# Reading substitutions in a nanobody against a NifU family protein

The target is a NifU family protein from Erysipelotrichaceae.

Target sequence: MNEKKVEKVLDKIRPYIQRDGGDVTLDHLQDDIAYVRFHGACVGCMSLDATFYGGIRDLLLEELPQLRDVRIISDNMY

Starting nanobody, numbered sequentially along the chain: QVQLQESGGGLVQAGGSLRLSCAASGSISNPLWMGWYRQAPGKQREFVAISIDDLLTYAGSVKGRFTISRDNAKNTVYLQMNSLEPEDTAVYYCNVYVNLRAYWGQGTQVTVSA

Folding the sequences together gives this model.
């Protein structure tokens, strides 16, 4: 699995997340598992719920069938 | 606030087709996504389809049979459901994510008889 392919999919959602005061990045790719990190105001926002993170995970797995899994990392320190 | 109004559900025989509509109104500007989830009795709500701009994503169980589309001028998302099976029977919920919040419609019942 190629990090460039994961970033291409993330680029579709990143502007919307950035508009709302956050960011999303690919933290790393290991053993065909994509570790995706959310930053900024949306990380600690109680309005984000499991449906949002699940939707992002579902999106990535359907667009990138070579992935084994997608794991969401919240950057609650910064 | 955002209000969502679903329509288009109903009773149909296996192999048939239905088209669901969801009109969004209120304080809606450039939603991150518009999409569909469904929930059958006694089961967890499951993902069906999401549209993010021109990126369209489907659950494996409906890929090739269902098509999501949007009319941005009307803030409306559609789900064309073809080759319906009894296992597609569920309440279908419109889902919109905007302004860091998820909004849900009231649901529309789809029943597929054998």
């Amino acid at each position: 699995m190629n990090e460039k392919k994961v970033e291409k999919v993330l680029d579709k959602i990143r502007p919307y997340i950035q508009r709302d005061g956050g960011d999303v990045t690919l933290d790393h790719l290991q053993d065909d598992i994509a570790y995706v990190r959310f930053h900024g105001a949306c990380v600690g926002c109680m309005s984000l719920d499991a449906t949002f993170y699940g939707g992002i995970r579902d999106l990535l797995l359907e667009e990138l069938p070579q992935l084994r899994d997608v794991r969401i990392i919240s950057d609650n320190m910064y | 606030q955002v209000q969502l109004q679903e329509s288009g559900g109903g009773l149909v025989q296996a192999g048939g087709s239905l088209r669901l509509s969801c009109a969004a109104s209120g304080s809606i500007s450039n939603p991150l996504w518009m999409g569909w989830y469904r929930q059958a009795p006694g089961k967890q709500r499951e993902f069906v389809a999401i549209s993010i701009d021109d990126l369209l994503t489907y659950a494996g169980s409906v890929k090739g049979r269902f098509t999501i589309s949007r009319d941005n001028a009307k803030n409306t998302v559609y789900l064309q459901m073809n080759s319906l099976e009894p296992e597609d029977t569920a309440v279908y919920y419109c889902n919109v994510y905007v302004n860091l919040r998820a909004y849900w419609g009231q649901g529309t019942q789809v029943t597929v008889s054998a």

All structures and binding effects described here are inferred by computation, not observed in experiments.

## 1. Leu32Met

Binder Leu32, in CDR1, has no known partners because the starting design cannot be placed reliably on the target. Is predicted binding preserved with Leu32Met?

Yes, essentially, and the starting design stays. Methionine offers a more flexible hydrophobic side chain, but the placement remains uncertain.

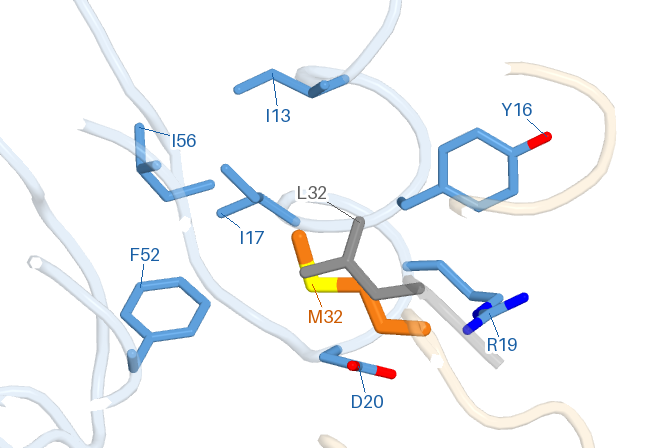
Leu32Met near target Tyr16 and Phe52, with the old side chain gray, the new one orange and target residues blue. In every panel, a dashed line is a polar contact in that particular model; the text follows the consensus of the predictions, so the two can differ.

## 2. Trp33Asn and Thr57Ser

Neither binder Trp33 in CDR1 nor Thr57 in CDR2 has assignable contacts. What is the predicted binding outcome of Trp33Asn with Thr57Ser?

A reduction, so both are dropped. No dependable complex emerges. Losing a large aromatic surface may be costly, but the two effects cannot be separated.

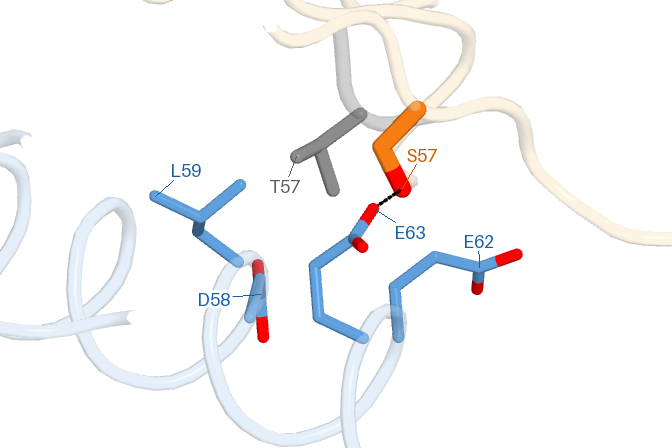
Thr57Ser with target Leu59, Glu62 and Glu63.

## 3. Leu55Phe and Thr57Ser

Leu55Phe and Thr57Ser alter two binder CDR2 residues whose partners are unresolved. Where is this candidate predicted to land relative to the best design so far?

On par, and it is not adopted. Its orientation is still unclear. Serine is tolerated in this pairing, which suggests that Trp33Asn causes the previous loss.

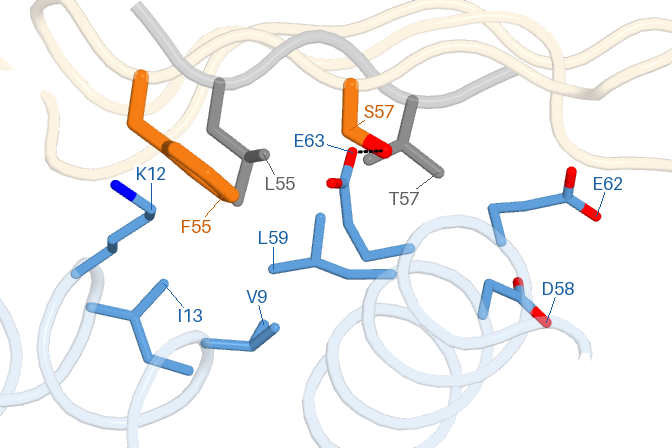
Leu55Phe and Thr57Ser with target Lys12, Leu59 and Glu63.

## 4. Leu56Arg and Asn95Thr

Binder Leu56 in CDR2 and Asn95 in CDR3 have no established contacts. Briefly, what do Leu56Arg and Asn95Thr do to predicted binding?

Nothing appreciable, so neither is kept. Adding a positive charge and exchanging one small polar residue for another leaves the binding mode unsettled.

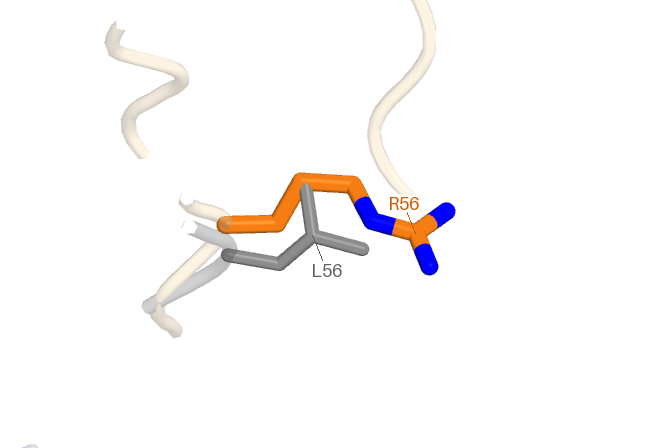
Leu56Arg, with no target residue close enough to be drawn.

## 5. Tyr58Phe

Tyr58Phe removes a hydroxyl from a binder CDR2 residue with unknown partners. Is this candidate expected to bind more tightly or more loosely than the best design so far?

Neither; it is predicted to bind about as well, and tyrosine stays. Without a trustworthy placement, the hydroxyl's role remains open.

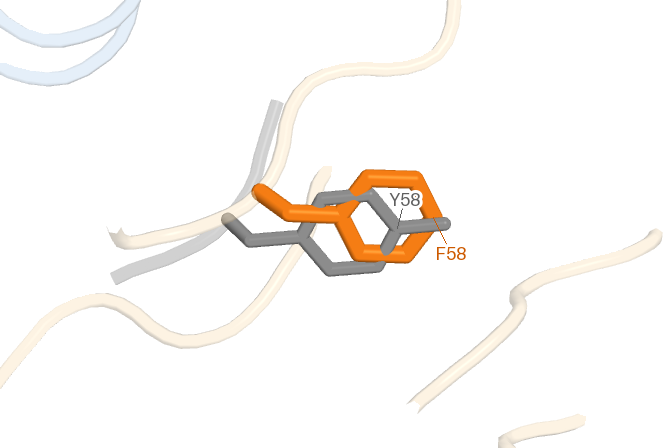
Tyr58Phe, with no target residue near enough to show.

## 6. Trp33Asn and Ile52Leu

The contacts of binder Trp33 in CDR1 and Ile52 in CDR2 are undetermined. Is predicted binding preserved with Trp33Asn and Ile52Leu?

No, it is reduced, and the pair is discarded. There is no reliable interface to inspect, but both losing candidates so far share Trp33Asn, making it the likelier cause.

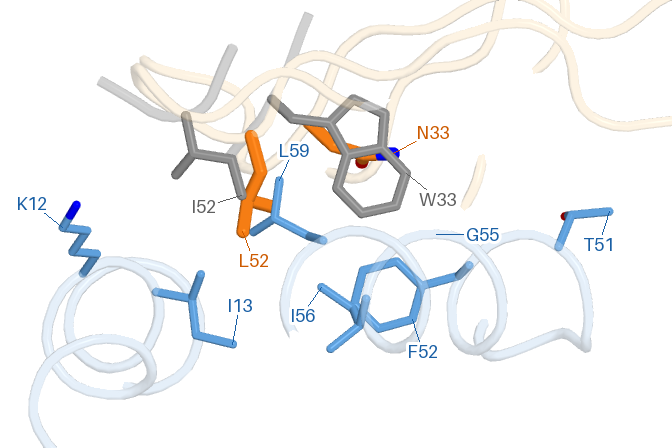
Ile52Leu and Trp33Asn with target Ile13, Phe52 and Leu59.

## 7. Leu32Thr

Leu32Thr puts a small polar residue in place of the binder's CDR1 leucine, whose partners remain undefined. Where does its predicted binding fall against the best design so far?

Level with it, so the starting design stays. This candidate does have a defined placement: binder Thr32 rests against target Tyr16 and hydrogen bonds to target Arg19 and Asp20. Plausible contacts alone do not guarantee a predicted gain.

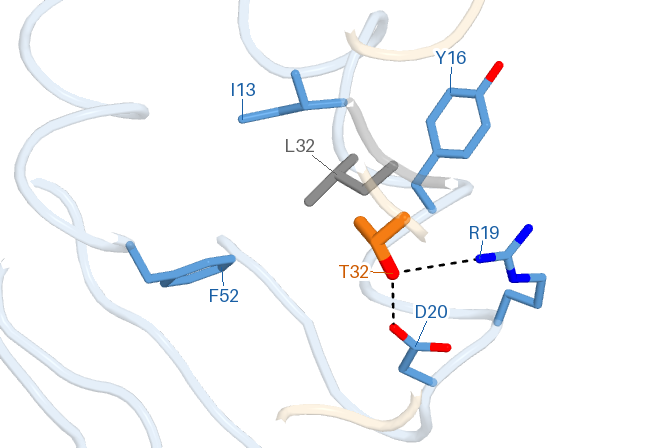
Leu32Thr with target Tyr16, Arg19 and Asp20.

## 8. Pro31Ile and Trp33Asn

Binder Pro31 and Trp33, both in CDR1, cannot be matched to target residues. What is the computed binding outcome of Pro31Ile with Trp33Asn?

A reduction, and neither is retained. The complex is again uncertain. Trp33Asn now accompanies a loss with three different companions, which suggests that the tryptophan matters.

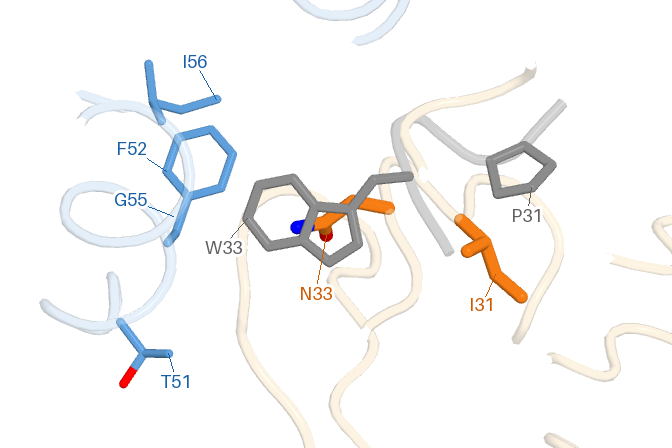
Trp33Asn and Pro31Ile with target Thr51, Phe52 and Ile56.

## 9. Ile52Leu and Asp53Gly

Ile52Leu and Asp53Gly change adjacent binder CDR2 residues with no settled contacts. Where is this candidate predicted to land relative to the best design so far?

Above it, and both substitutions carry forward. Binder Leu52 nestles among Ile13, Tyr16 and Leu59 on the target's helices, while binder Gly53 grazes that tyrosine. Leucine's branching may fit this hydrophobic patch better, and glycine may free the loop or remove an awkward charge. Neither can be credited alone.

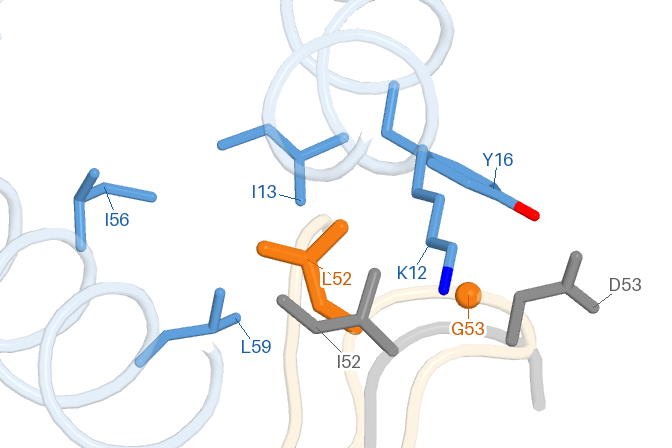
Ile52Leu and Asp53Gly with target Ile13, Tyr16 and Leu59.

## 10. Leu52Lys and Ala102Trp

Binder Leu52 occupies that patch, while Ala102 in CDR3 touches target Thr51 and makes a backbone hydrogen bond to target Asp49. In short, how do Leu52Lys and Ala102Trp affect predicted binding?

They impair it severely and are rejected. The nanobody loses its defined placement. Burying a charge among hydrophobic residues could be responsible, as could crowding by tryptophan.

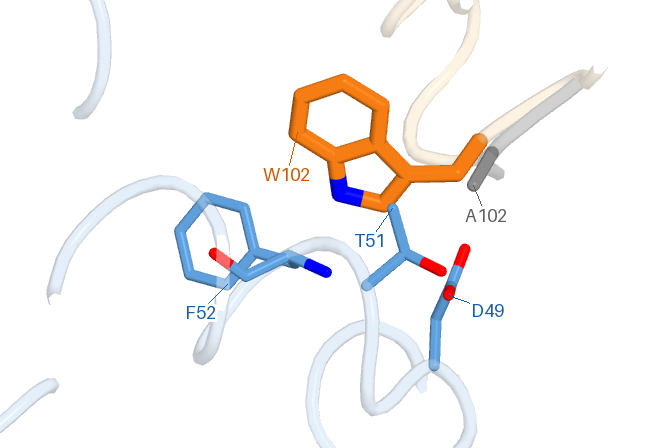
Ala102Trp, laid onto the earlier design's pose, with target Asp49, Thr51 and Phe52.

## 11. Leu32Asn

Binder Leu32 now lies against target Tyr16 and Phe52. Is the Leu32Asn candidate expected to bind more tightly or more loosely than the best design so far?

More loosely, by prediction, so leucine stays. Binder Asn32 keeps target Tyr16 and hydrogen bonds to target Arg19, but leaves Phe52. Elsewhere, binder Leu100 gains target Asp20, while binder Trp33, Gly60 and Tyr97 lose target Thr51, Glu62 and Asp49, respectively. The new bond probably fails to repay the lost hydrophobic packing.

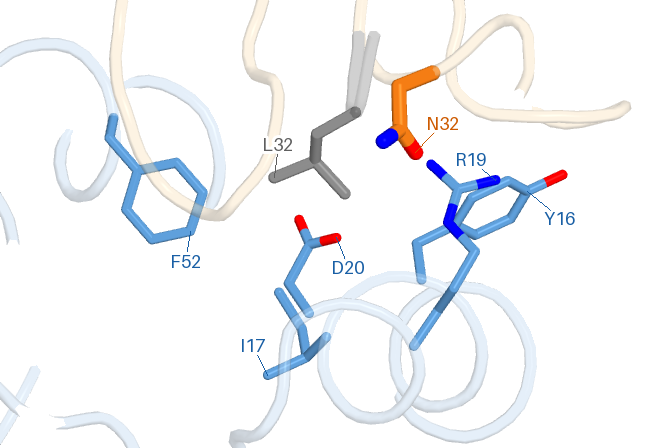
Leu32Asn with target Tyr16, Arg19 and Phe52.

## 12. Leu52Ile and Asn95Gln

Binder Leu52 contacts target Ile13, Tyr16 and Leu59, whereas binder Asn95 only brushes target Thr51. Is predicted binding preserved with Leu52Ile and Asn95Gln?

No, it is greatly reduced, and both are dropped. No reliable placement survives, although binder Gly53 remains. The patch may prefer leucine's shape to its isomer's, but the longer glutamine could also be at fault.

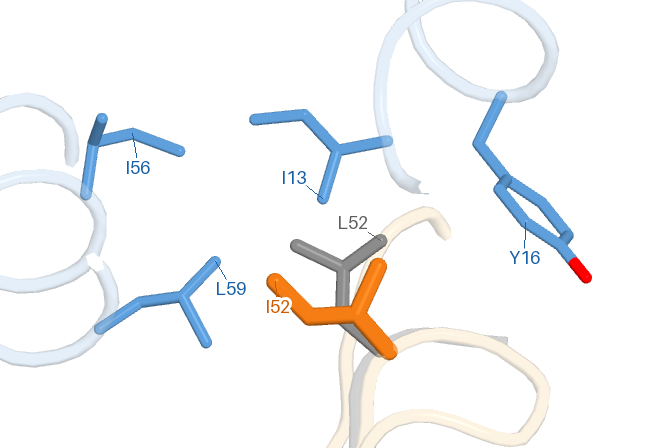
Leu52Ile with target Ile13, Tyr16, Ile56 and Leu59.

## 13. Leu52Tyr and Leu55Tyr

Binder Leu52 fills the hydrophobic patch, and nearby Leu55 leans on target Lys12 and Leu59. What is the predicted binding outcome of Leu52Tyr with Leu55Tyr?

A reduction, so both leucines stay. Binder Tyr52 meets target Lys12, Ile13 and Leu59 and hydrogen bonds to Glu63, but gives up Tyr16. Binder Tyr55 retains only target Lys12. Binder Asp54 loses its backbone bond to target Tyr16, and binder Trp33 and Thr57 lose target Thr51 and Leu59, respectively. The larger rings may displace CDR2.

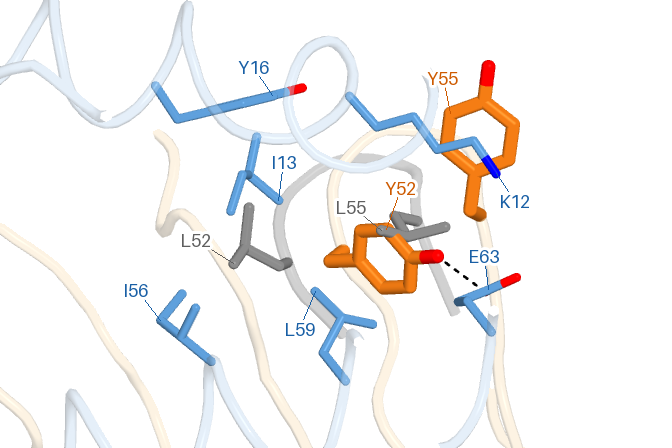
Leu52Tyr and Leu55Tyr with target Lys12, Leu59 and Glu63.

## 14. Ile50Pro and Leu52Gly

In the binder's CDR2, Ile50 just reaches target Leu59, and Leu52 engages target Ile13, Tyr16 and Leu59. Where do Ile50Pro and Leu52Gly put predicted binding relative to the best design so far?

Far below it, and neither is kept. The placement becomes uncertain. Glycine removes the side chain that fills the patch, and proline may distort the backbone; either could account for the loss.

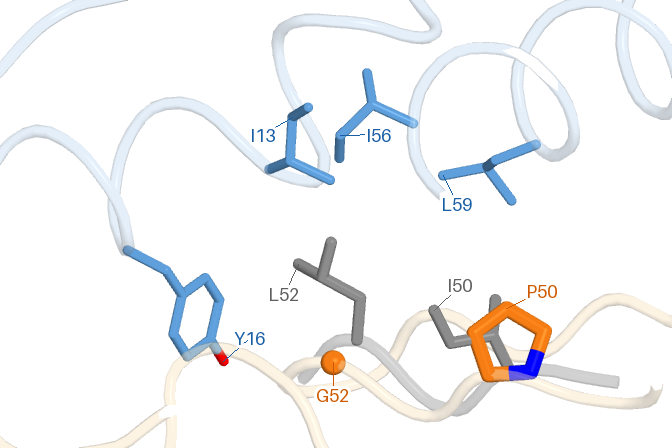
Leu52Gly and Ile50Pro with target Ile13, Tyr16 and Leu59.

## 15. Asn30Tyr

Binder Asn30, in CDR1, touches target Arg19. Briefly, what does Asn30Tyr do to predicted binding?

It impairs it, so asparagine stays. Binder Tyr30 touches the same arginine, while binder Leu100 gains target Asp20 and binder Tyr97 loses target Asp49. These contacts do not clearly explain the decline.

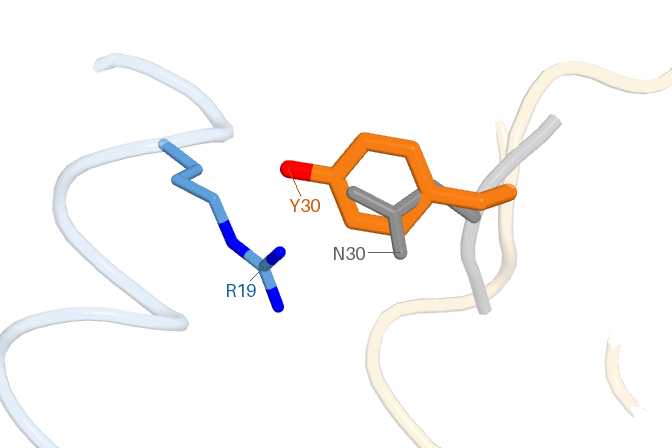
Asn30Tyr with target Arg19.

## 16. Trp33Phe

Binder Trp33 spans target Thr51, Phe52, Gly55 and Ile56. Is the Trp33Phe candidate expected to bind more tightly or more loosely than the best design so far?

It is predicted to bind more loosely, and tryptophan stays. Binder Phe33 reaches only target Phe52. Binder Leu32 and Leu100 gain target Ile17 and Asp20, respectively, and binder Tyr97 loses target Asp49. Aromatic character seems insufficient: tryptophan's larger ring system probably covers the space left open by the target's glycine.

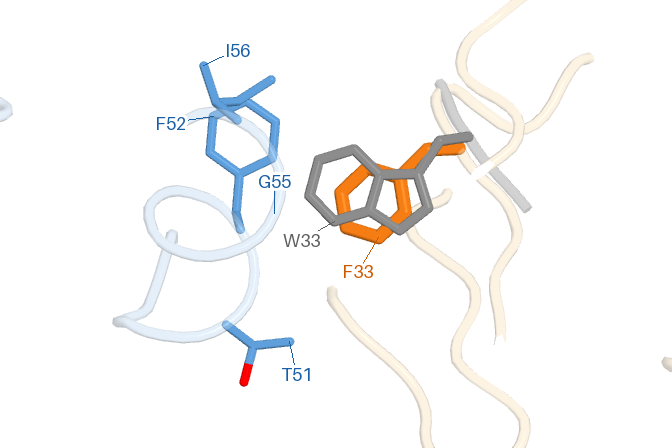
Trp33Phe with target Thr51, Phe52, Gly55 and Ile56.

## 17. Leu32Phe and Ala102Asn

Binder Leu32 contacts target Tyr16 and Phe52, and binder Ala102 meets target Asp49 and Thr51. Is predicted binding preserved with Leu32Phe and Ala102Asn?

No, it is reduced, and the pair is set aside. The new contacts cannot be assigned with confidence. Both side chains grow, so crowding at either site is plausible.

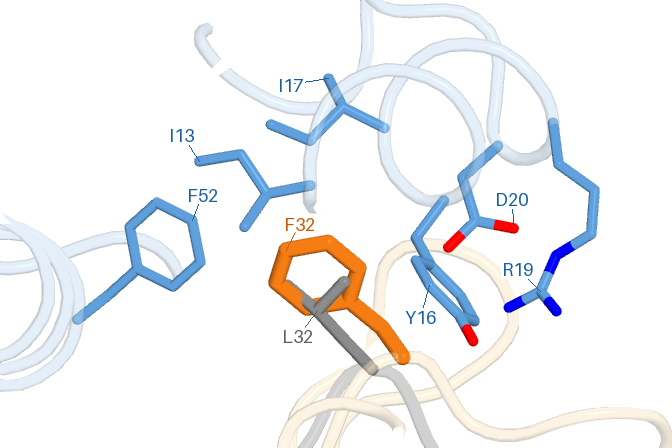
Leu32Phe with target Tyr16, Ile17 and Phe52.

## 18. Leu100His

Binder Leu100, in CDR3, sits against target Cys42 and Met46. What is the predicted binding outcome of Leu100His?

An improvement, and it carries forward. Binder His100 contacts target Asp20 and Cys42, and a polar ring may suit the acidic neighbor better than leucine does. Binder Tyr97 loses target Asp49 here too, so that loss alone is a poor explanation for earlier declines.

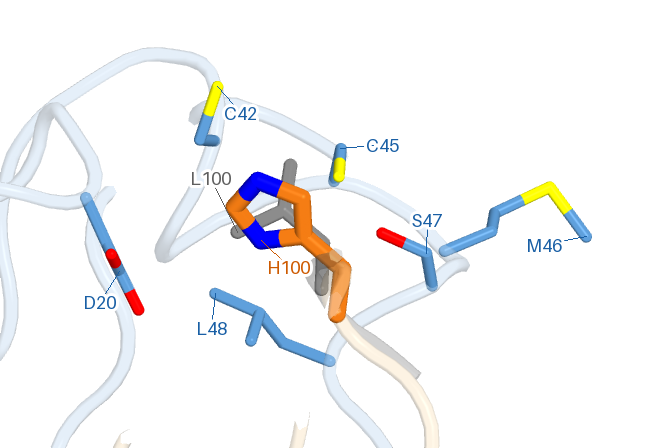
Leu100His with target Asp20, Cys42 and Met46.

## 19. Ala102Gly

With His100 in place, binder Ala102 rests on target Thr51. Where is the Ala102Gly candidate predicted to land relative to the best design so far?

Above it, and glycine is kept. Binder Gly102 only skims target Asp49 and Thr51, while the binder's framework Tyr37 gains contact with target Asp58. Removing the methyl group may let CDR3 relax and the framework settle closer.

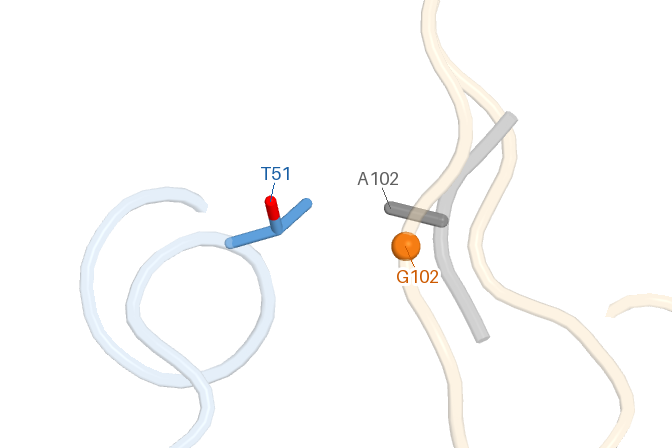
Ala102Gly with target Thr51.

## What the target wants from a binder

The best design overall is candidate 19, carrying Ile52Leu, Asp53Gly, Leu100His and Ala102Gly. It is predicted to bind far better than the start, with moderate confidence in its modelled interface.

Final sequence: QVQLQESGGGLVQAGGSLRLSCAASGSISNPLWMGWYRQAPGKQREFVAISLGDLLTYAGSVKGRFTISRDNAKNTVYLQMNSLEPEDTAVYYCNVYVNHRGYWGQGTQVTVSA

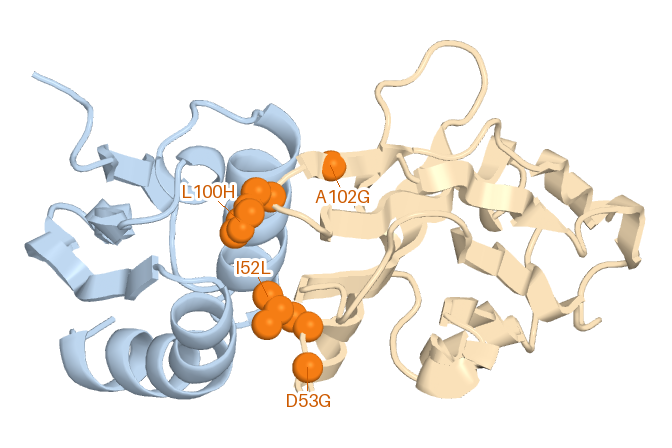
The whole final complex, with the target pale blue, the binder pale orange and side chains that differ from the start as orange spheres.

The predictions favor closely fitted hydrophobic residues against the target's helices. In the binder's CDR1, Trp33 covers target Thr51, Phe52, Gly55 and Ile56, and Leu32 meets target Tyr16, Ile17 and Phe52. In CDR2, they favor Leu52 together with Gly53, placing the leucine among target Ile13, Tyr16 and Leu59. Binder Ile50, Leu55 and Thr57 also gather around target Leu59.

In CDR3, they favor a polar histidine at 100, beside target Asp20, Cys42 and Gly44, and a minimal glycine at 102. Binder Tyr97 lies against target Asp49 and Phe52 in the final model. Hydrogen bonds join binder Tyr37, Thr57 and Trp104 to target Asp58, Glu63 and Thr51, respectively, and backbone bonds link binder Asp54 to target Tyr16 and binder Gly60 to target Glu62. No candidate tests these supporting contacts in isolation.

The predictions disfavor shrinking binder Trp33, or placing asparagine at 32 or tyrosine at 30. Replacing binder Leu52 or enlarging residue 102 also looks risky, although that evidence comes from paired substitutions. Candidates that gain a hydrogen bond while giving up central hydrophobic packing are predicted to lose more than they gain.